# Fitting a nanobody to a HigB toxin

This site on a HigB family toxin, from a type II toxin-antitoxin system of Pseudomonadota, poses a mixed chemical problem. Its strands and loops place oily and aromatic side chains among charged ones, and a binder that covers them must make up for the water it displaces.

Target sequence: MKLIGRDKLKHGPQDVDRWLCAWCSEVAHAHWRRPEDVIEQFPNVRTRLGGDFLFPIGTSGYWLLLQVAFAQGIALILEMNNIDNHYGR

Starting nanobody sequence: QLQLVESGGGLVQAGGSMRLSCAASGSIPTVESGWHRQAPGKQRELVAAILGGRTTYDDSVKGRFTISRDNTKNTVYLQMNSLKVEDTAVYYCARLVLRRGRLYDYWGQGTQVTVSS

Predicted starting complex, target first:
Amino acid sequence: MKLIGRDKLKHGPQDVDRWLCAWCSEVAHAHWRRPEDVIEQFPNVRTRLGGDFLFPIGTSGYWLLLQVAFAQGIALILEMNNIDNHYGR
Amino acid sequence: QLQLVESGGGLVQAGGSMRLSCAASGSIPTVESGWHRQAPGKQRELVAAILGGRTTYDDSVKGRFTISRDNTKNTVYLQMNSLKVEDTAVYYCARLVLRRGRLYDYWGQGTQVTVSS
């Protein structure tokens, strides 16, 4: 896949940064033709409204959102963020 | 134990407005807050969601419904304007929770919204 939007990735803890480095390489070498190919490679991924893919980052509280144009072979990073733990503190 | 409690439903005339609330009873490592609805004889469908800094709406409610949240009250809202009879459904709030690299769905019990002509 052609991976676009790496500027959306944030610096995190060392384990997050290491995971992102490996993830970027895996996506760049992936040949996704359909949504099932993404899920087979990343079993913890969740499909969102509009067909976007939500990736947990390792076992951290970080996640990223990826849009995939299968016909064009493009993977676009939309957002990287952390969970919000404000509820019930 | 996490609980999600919906409130604010009821009967409203077409063209009217209503605000739904969803209060959470505990700390939740939330990725997404959402509202779903289920009309009689239909599948439950996502209506609106907040995912990080993004909001998403089903095409049938765009421009009429607004999702928002108040982190200090652990509450998510759905403002519904210009209501139509076809908006009649049970509305459920949901949270997508991230824990140790896994995503879990948490659901409220639902609140009835009835739009009369």
């Amino acid at each position: 896949m052609k991976l676009i939007g790496r500027d959306k990735l944030k610096h995190g803890p060392q384990d997050v940064d290491r995971w992102l480095c490996a993830w970027c390489s895996e996506v760049a070498h992936a040949h996704w033709r359909r949504p099932e190919d993404v899920i087979e490679q990343f079993p913890n991924v969740r499909t969102r409204l509009g067909g976007d893919f939500l990736f947990p980052i390792g076992t951290s509280g970080y996640w990223l959102l990826l849009q995939v144009a299968f016909a064009q072979g493009i993977a676009l990073i939309l957002e990287m963020n952390n969970i919000d733990n404000h509820y019930g503190r | 134990q996490l609980q999600l409690v919906e409130s604010g439903g009821g009967l409203v005339q077409a063209g009217g407005s209503m605000r739904l609330s969803c209060a959470a009873s505990g700390s939740i490592p939330t990725v997404e807050s959402g509202w779903h609805r289920q009309a009689p004889g239909k599948q439950r469908e996502l209506v609106a969601a907040i995912l990080g800094g993004r909001t998403t709406y089903d095409d049938s409610v765009k421009g009429r419904f607004t999702i928002s949240r108040d982190n200090t009250k652990n509450t998510v809202y759905l403002q519904m304007n210009s209501l139509k009879v076809e908006d009649t459904a049970v509305y459920y709030c949901a949270r997508l929770v991230l824990r140790r690299g896994r995503l879990y769905d948490y659901w409220g019990q639902g609140t009835q919204v009835t739009v009369s002509s």

All structures and binding effects here are computed estimates, untested by experiment. Numbering is sequential along each chain. Every mutation is in the binder, and each design is built on and compared with the best design so far.

## CDR1 and CDR2

What does isoleucine 28 to leucine do to affinity for the target?

Prediction: It leaves it about the same. In CDR1, Ile28 only grazes target Asp84, Asn85 and Tyr87, while leucine grazes target His86. Binder Asn71 loses its hydrogen bond to target Asp84, at little apparent cost. The starting design stays.

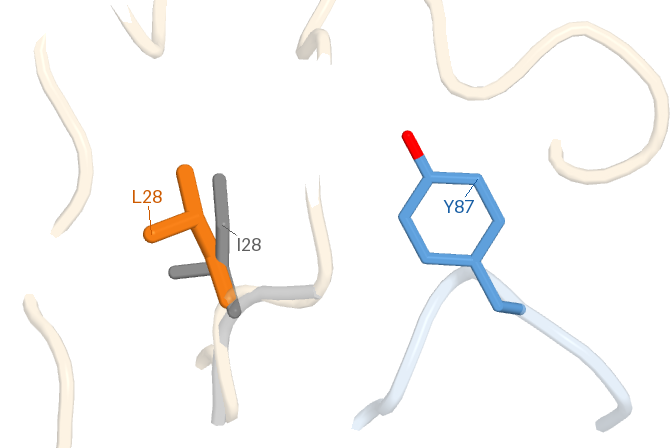
Isoleucine 28 to leucine, with the old side chain gray, the new one orange and target Tyr87 blue. These views use one predicted model apiece and draw its polar contacts as dashes; a bond that most other predictions lack is treated as absent in the text.

Is leucine 51 to serine, with arginine 95 to leucine, good or bad news for binding?

Prediction: Bad news, as binding suffers. Leu51 in CDR2 rests against target Arg48, Trp63 and Leu65, whereas serine merely brushes target His86. Position 95 in CDR3 loses target Tyr87, and the binder shifts. Lost hydrophobic packing is a plausible cause, though either mutation could contribute. Neither is kept.

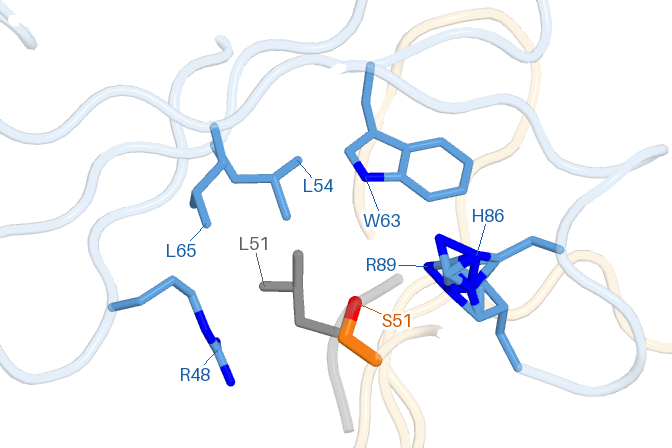
Leucine 51 to serine, with target Arg48, Trp63, Leu65 and His86.

How is the thermodynamic favourability of binding affected by leucine 51 to methionine and threonine 56 to valine?

Prediction: It falls sharply. Beforehand, Leu51 sits against target Arg48, Trp63 and Leu65, and Thr56, also in CDR2, against target Leu49. The variant cannot be placed reliably on the target, so no new contacts explain the fall. Both mutations are dropped.

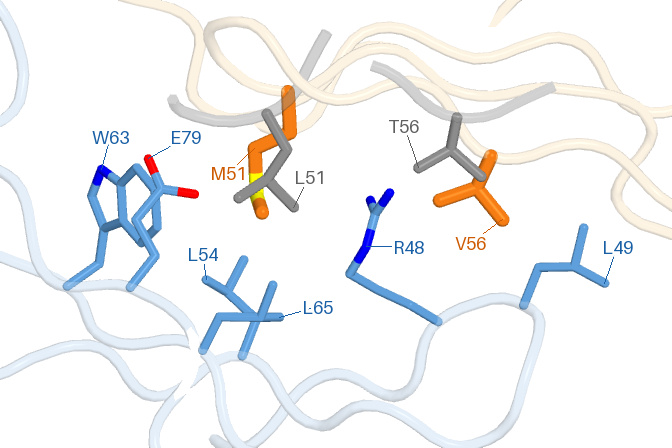
Leucine 51 to methionine and threonine 56 to valine, with target Arg48, Leu49, Trp63 and Leu65.

## The binder loops against the target's strands

Does the leucine 103 to phenylalanine variant hold on to the target more tightly?

Prediction: Seemingly yes. This CDR3 position keeps its backbone hydrogen bond to target Arg46 and its packing with target Arg46, Leu54 and Pro56, and now reaches target Phe55. The broad ring probably covers this largely nonpolar patch more fully. This becomes the best design so far.

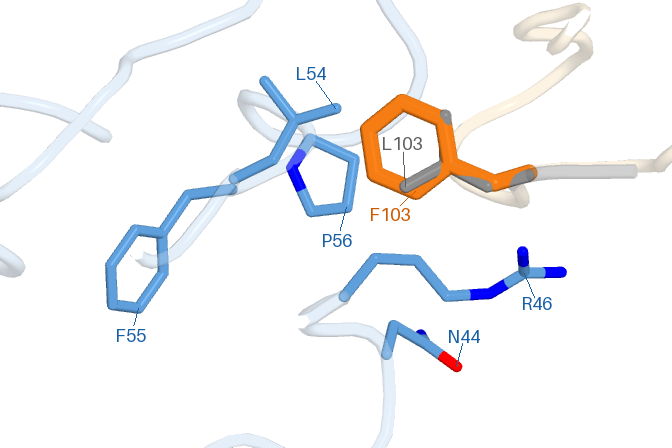
Leucine 103 to phenylalanine, with target Arg46, Leu54, Phe55 and Pro56.

What do isoleucine 50 to arginine and leucine 51 to tryptophan do to affinity?

Prediction: They reduce it. Position 50 makes no lasting target contact either way. Position 51 trades target Arg48 for Trp63 while keeping Leu65, but binder Val31 loses target Leu54 and binder Gly53 its backbone bond to target Glu79. The bulky ring may displace its neighbours. Neither mutation is kept.

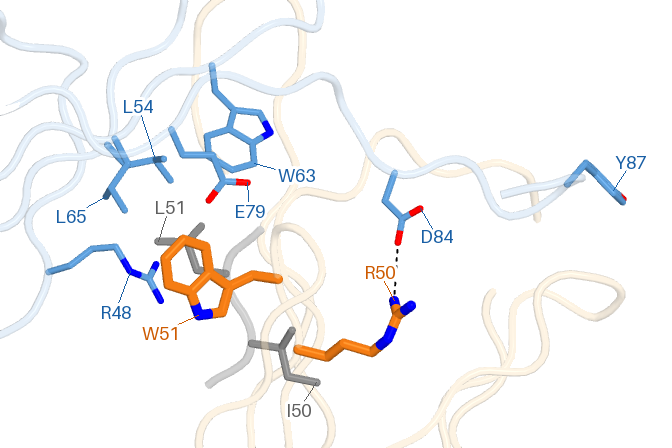
Leucine 51 to tryptophan and isoleucine 50 to arginine, with target Leu54, Trp63, Leu65 and Glu79.

Is serine 33 to aspartate, with tyrosine 104 to glutamate, good or bad news for binding?

Prediction: Good news, as binding rises. Direct contacts do not explain it: before and after, position 33 in CDR1 has no stable partner and position 104 in CDR3 only skims target Arg46. Added negative charge may suit this arginine-rich surface. Both mutations are carried forward.

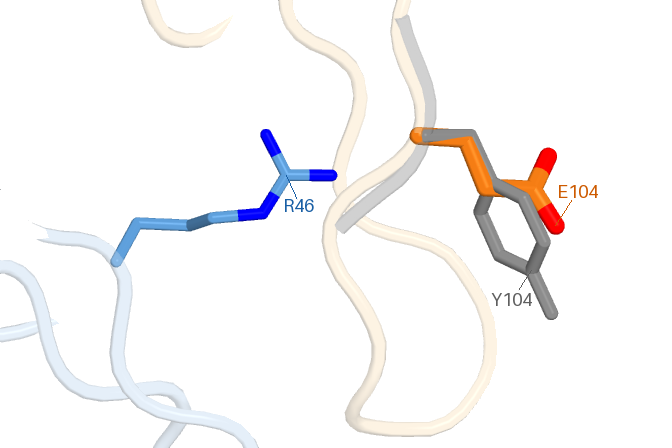
Tyrosine 104 to glutamate, with target Arg46.

How do threonine 56 to asparagine and glutamate 104 to tyrosine affect the favourability of binding?

Prediction: It is essentially unaffected. Asn56 settles against target Leu49, which threonine only brushes in this model, and position 104 loses its faint contact with target Arg46. Glu104 may matter little, or the effects may cancel. The best design so far stands.

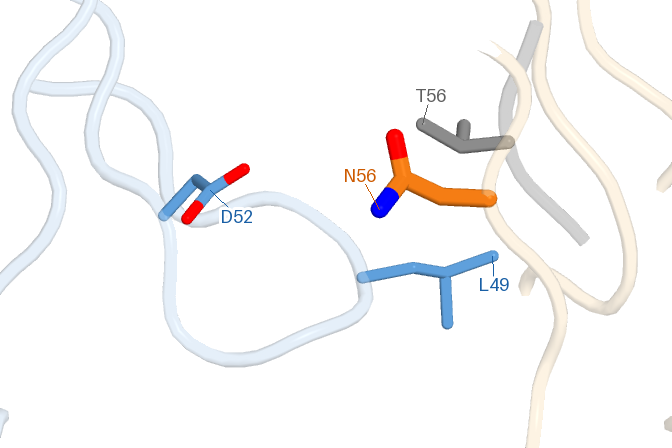
Threonine 56 to asparagine, with target Leu49 and Asp52.

Does the variant with aspartate 58 to leucine and arginine 95 to alanine hold on more tightly?

Prediction: Seemingly not; its grip stays similar. Either residue at 58 in CDR2 just grazes target Leu49. Arg95 has no lasting contact here, and alanine only skims target Arg89, so little seems at stake. Neither mutation is kept.

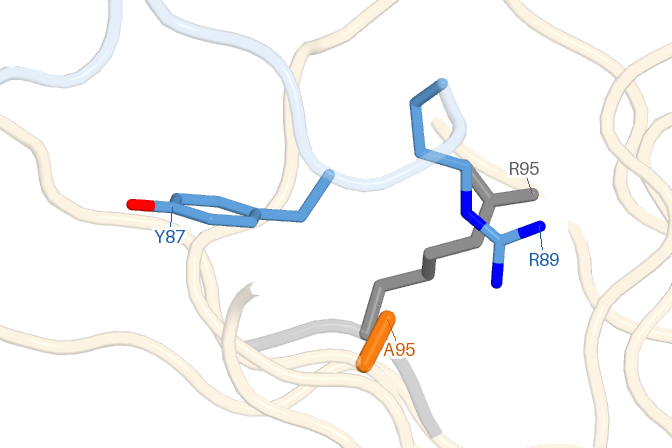
Arginine 95 to alanine, with target Tyr87 and Arg89.

## Around target Trp63 and Glu79

What do glycine 52 to serine and glycine 53 to aspartate do to affinity?

Prediction: They raise it. In CDR2, Gly52 lightly touches target Trp63, Glu79 and His86, whereas serine hydrogen bonds to Glu79. Position 53 remains without a steady partner, and binder Phe103 gains contact with target Trp63. The new bond is a plausible contributor, though serine is not tested alone. Both mutations are carried forward.

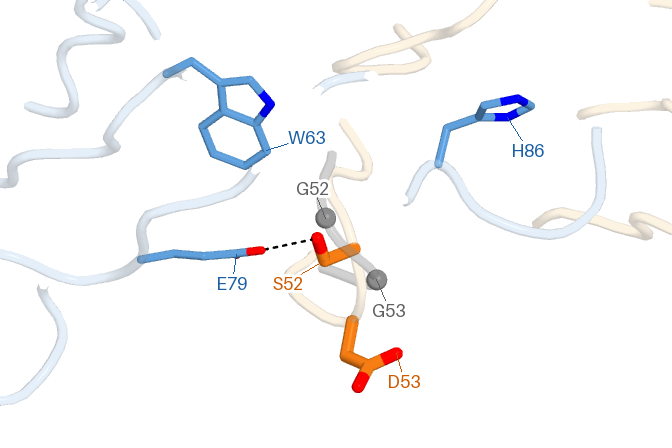
Glycine 52 to serine and glycine 53 to aspartate, with target Trp63, Glu79 and His86.

Is proline 29 to serine, with phenylalanine 103 to proline, good or bad news for binding?

Prediction: Bad news, as binding suffers greatly. Position 29 in CDR1 still touches target Ile83. Pro103 keeps target Arg46 and adds Asn44, but gives up Leu54, Phe55, Pro56 and Trp63, and the binder shifts. Uncovering that patch is the likelier cause. Both mutations are dropped.

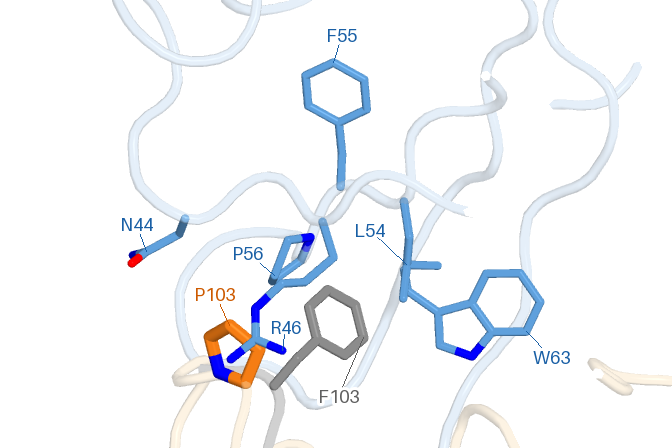
Phenylalanine 103 to proline, with target Asn44, Arg46, Leu54, Phe55, Pro56 and Trp63.

How is the favourability of binding affected by serine 52 to arginine and phenylalanine 103 to leucine?

Prediction: It goes down. Arg52 replaces the hydrogen bond to target Glu79 with a salt bridge and also engages target Trp63 and His86. Leu103, however, loses target Phe55 and Trp63. The earlier comparison of leucine with phenylalanine suggests that losing the ring contributes. Neither mutation is kept.

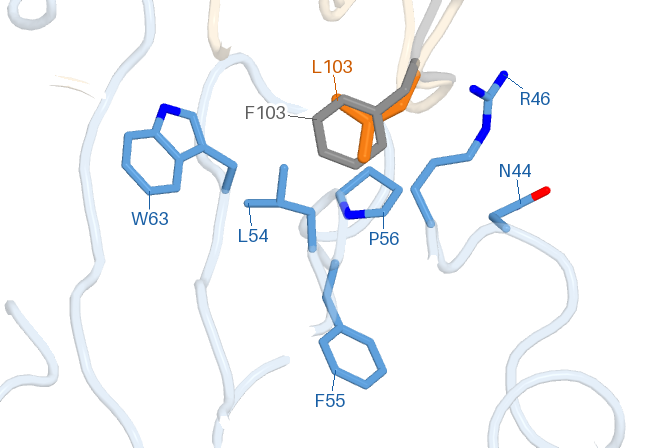
Phenylalanine 103 to leucine, with target Leu54, Phe55, Pro56 and Trp63.

Does the variant with leucine 98 to methionine and glutamate 104 to tyrosine hold on more tightly?

Prediction: Seemingly not; its grip loosens. Leu98 in CDR3 lies against target Gly61 and Trp63, and methionine adds target Pro56, Tyr62 and Ile83. Position 104 still grazes target Arg46. These contacts do not explain the loss, although immobilising a flexible methionine may carry a cost. Both mutations are dropped.

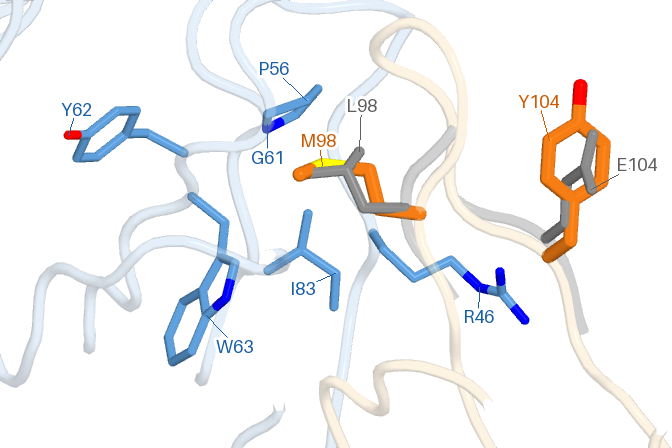
Leucine 98 to methionine and glutamate 104 to tyrosine, with target Arg46, Gly61, Tyr62 and Trp63.

## Charged and nonpolar neighbours across the site

What do aspartate 33 to serine and arginine 54 to threonine do to affinity?

Prediction: They reduce it. In the best design so far, Asp33 forms a salt bridge with target Arg89 and a hydrogen bond with target Tyr87. Arg54 in CDR2 pairs with target Asp52 and leans on target Leu78. The neutral replacements lose all of this, so either could be responsible. Neither is kept.

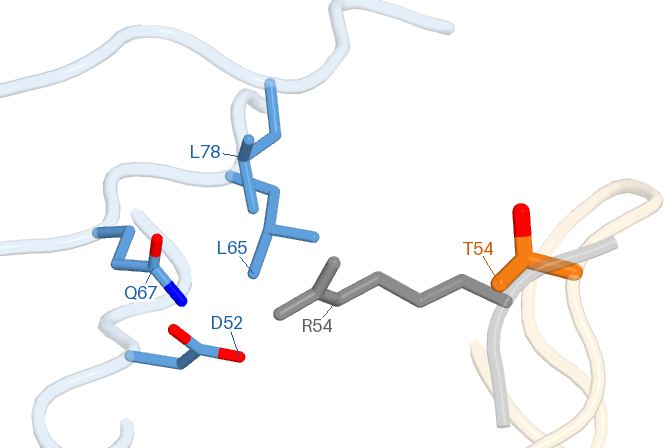
Arginine 54 to threonine, with target Asp52 and Leu78.

Is isoleucine 50 to methionine, with leucine 51 to phenylalanine, good or bad news for binding?

Prediction: Bad news, as binding weakens. Position 50 again lacks a stable contact. Phe51 keeps target Leu54 and Trp63 and adds Leu65 and Glu79, but binder Val31 loses target Leu54, as it does with tryptophan at 51. Crowding is again possible. Both mutations are dropped.

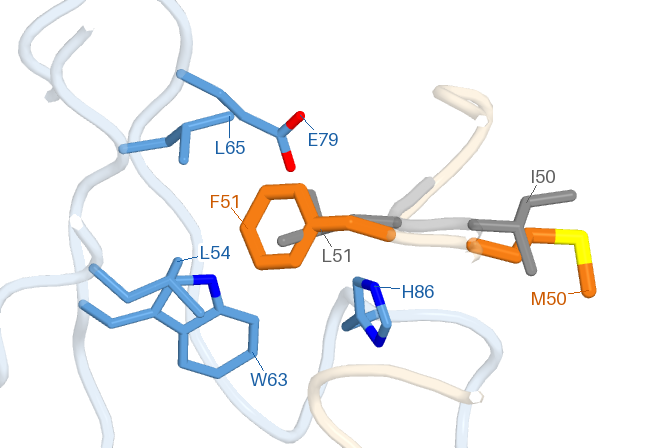
Leucine 51 to phenylalanine and isoleucine 50 to methionine, with target Leu54, Trp63, Leu65 and Glu79.

How do proline 29 to serine and aspartate 33 to phenylalanine affect the favourability of binding?

Prediction: It goes down. Ser29 preserves the contact with target Ile83. Phe33 rests on target Tyr87 but cannot supply aspartate's hydrogen bond to it or the salt bridge to target Arg89. Those losses may matter, as may the loss of proline's rigidity. Neither mutation is kept.

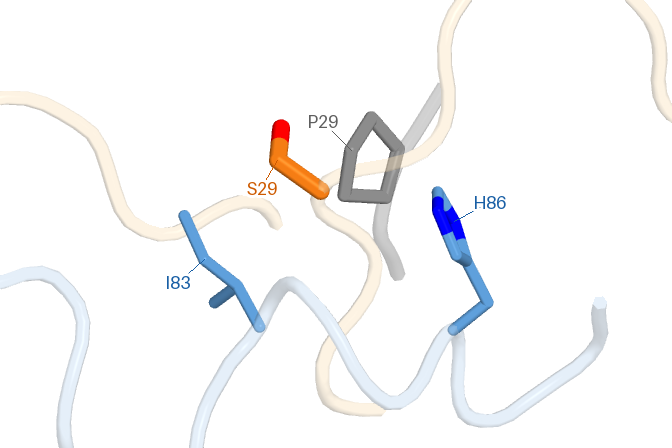
Proline 29 to serine, with target Ile83 and His86.

Does the variant with threonine 56 to glutamate and aspartate 105 to tryptophan hold on more tightly?

Prediction: Seemingly not; its grip loosens. Glu56 keeps target Leu49 and gains a salt bridge to target Arg48, but approaches the like charge of target Asp52. In CDR3, Trp105 replaces a salt bridge to target Arg46 with packing, and binder Phe103 loses its backbone bond to that arginine. These costs may outweigh the gains. Both mutations are dropped.

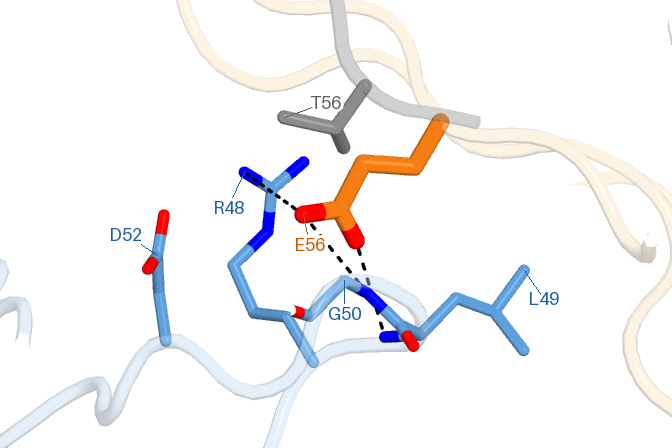
Threonine 56 to glutamate, with target Arg48, Leu49, Gly50 and Asp52.

What does glutamate 32 to lysine do to affinity?

Prediction: It reduces it greatly. Glu32 in CDR1 forms a salt bridge with target Arg48, and lysine puts a positive charge beside that same arginine. Turning attraction into repulsion most likely explains the effect of this lone mutation, which is not kept.

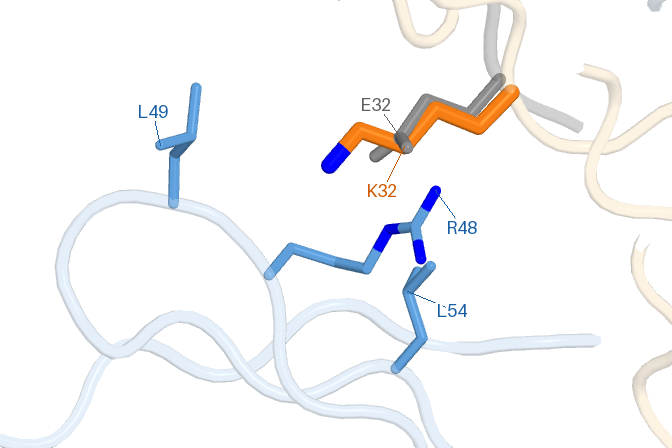
Glutamate 32 to lysine, with target Arg48, Leu49 and Leu54.

## The whole interface

The best design overall combines serine 33 to aspartate, glycine 52 to serine, glycine 53 to aspartate, leucine 103 to phenylalanine and tyrosine 104 to glutamate. It is predicted to bind far better than the start, with a confidently modelled interface.

Final sequence: QLQLVESGGGLVQAGGSMRLSCAASGSIPTVEDGWHRQAPGKQRELVAAILSDRTTYDDSVKGRFTISRDNTKNTVYLQMNSLKVEDTAVYYCARLVLRRGRFEDYWGQGTQVTVSS

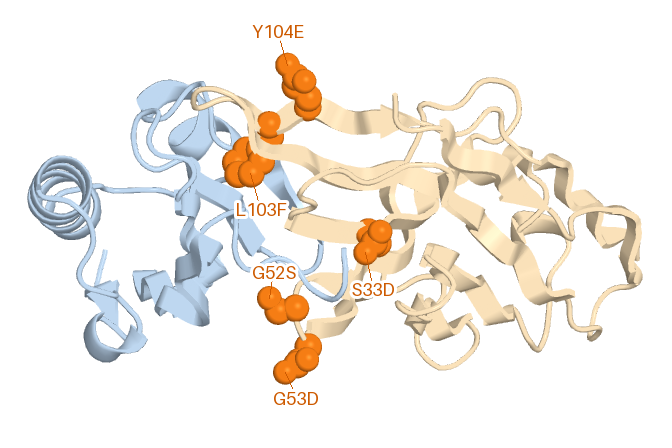
The final complex, with the target pale blue, the binder pale orange and side chains that differ from the start as orange spheres.

The predictions most clearly favour an aromatic ring at binder position 103, over target Leu54, Phe55 and Pro56, and an acid at 32, facing target Arg48. Single mutations support both.

Paired mutations suggest acids at binder 33 and 105, for target Arg89 and Arg46, a small hydrogen bond donor at 52 for target Glu79, and arginine at 54 for target Asp52. They also favour leucines at binder 51 and 98, which join binder Val31 around target Trp63.

The predictions argue against a positive charge at binder 32, proline at 103, and tiny or bulky residues at 51. They also caution against chasing extra contacts at the expense of existing packing and charge pairs.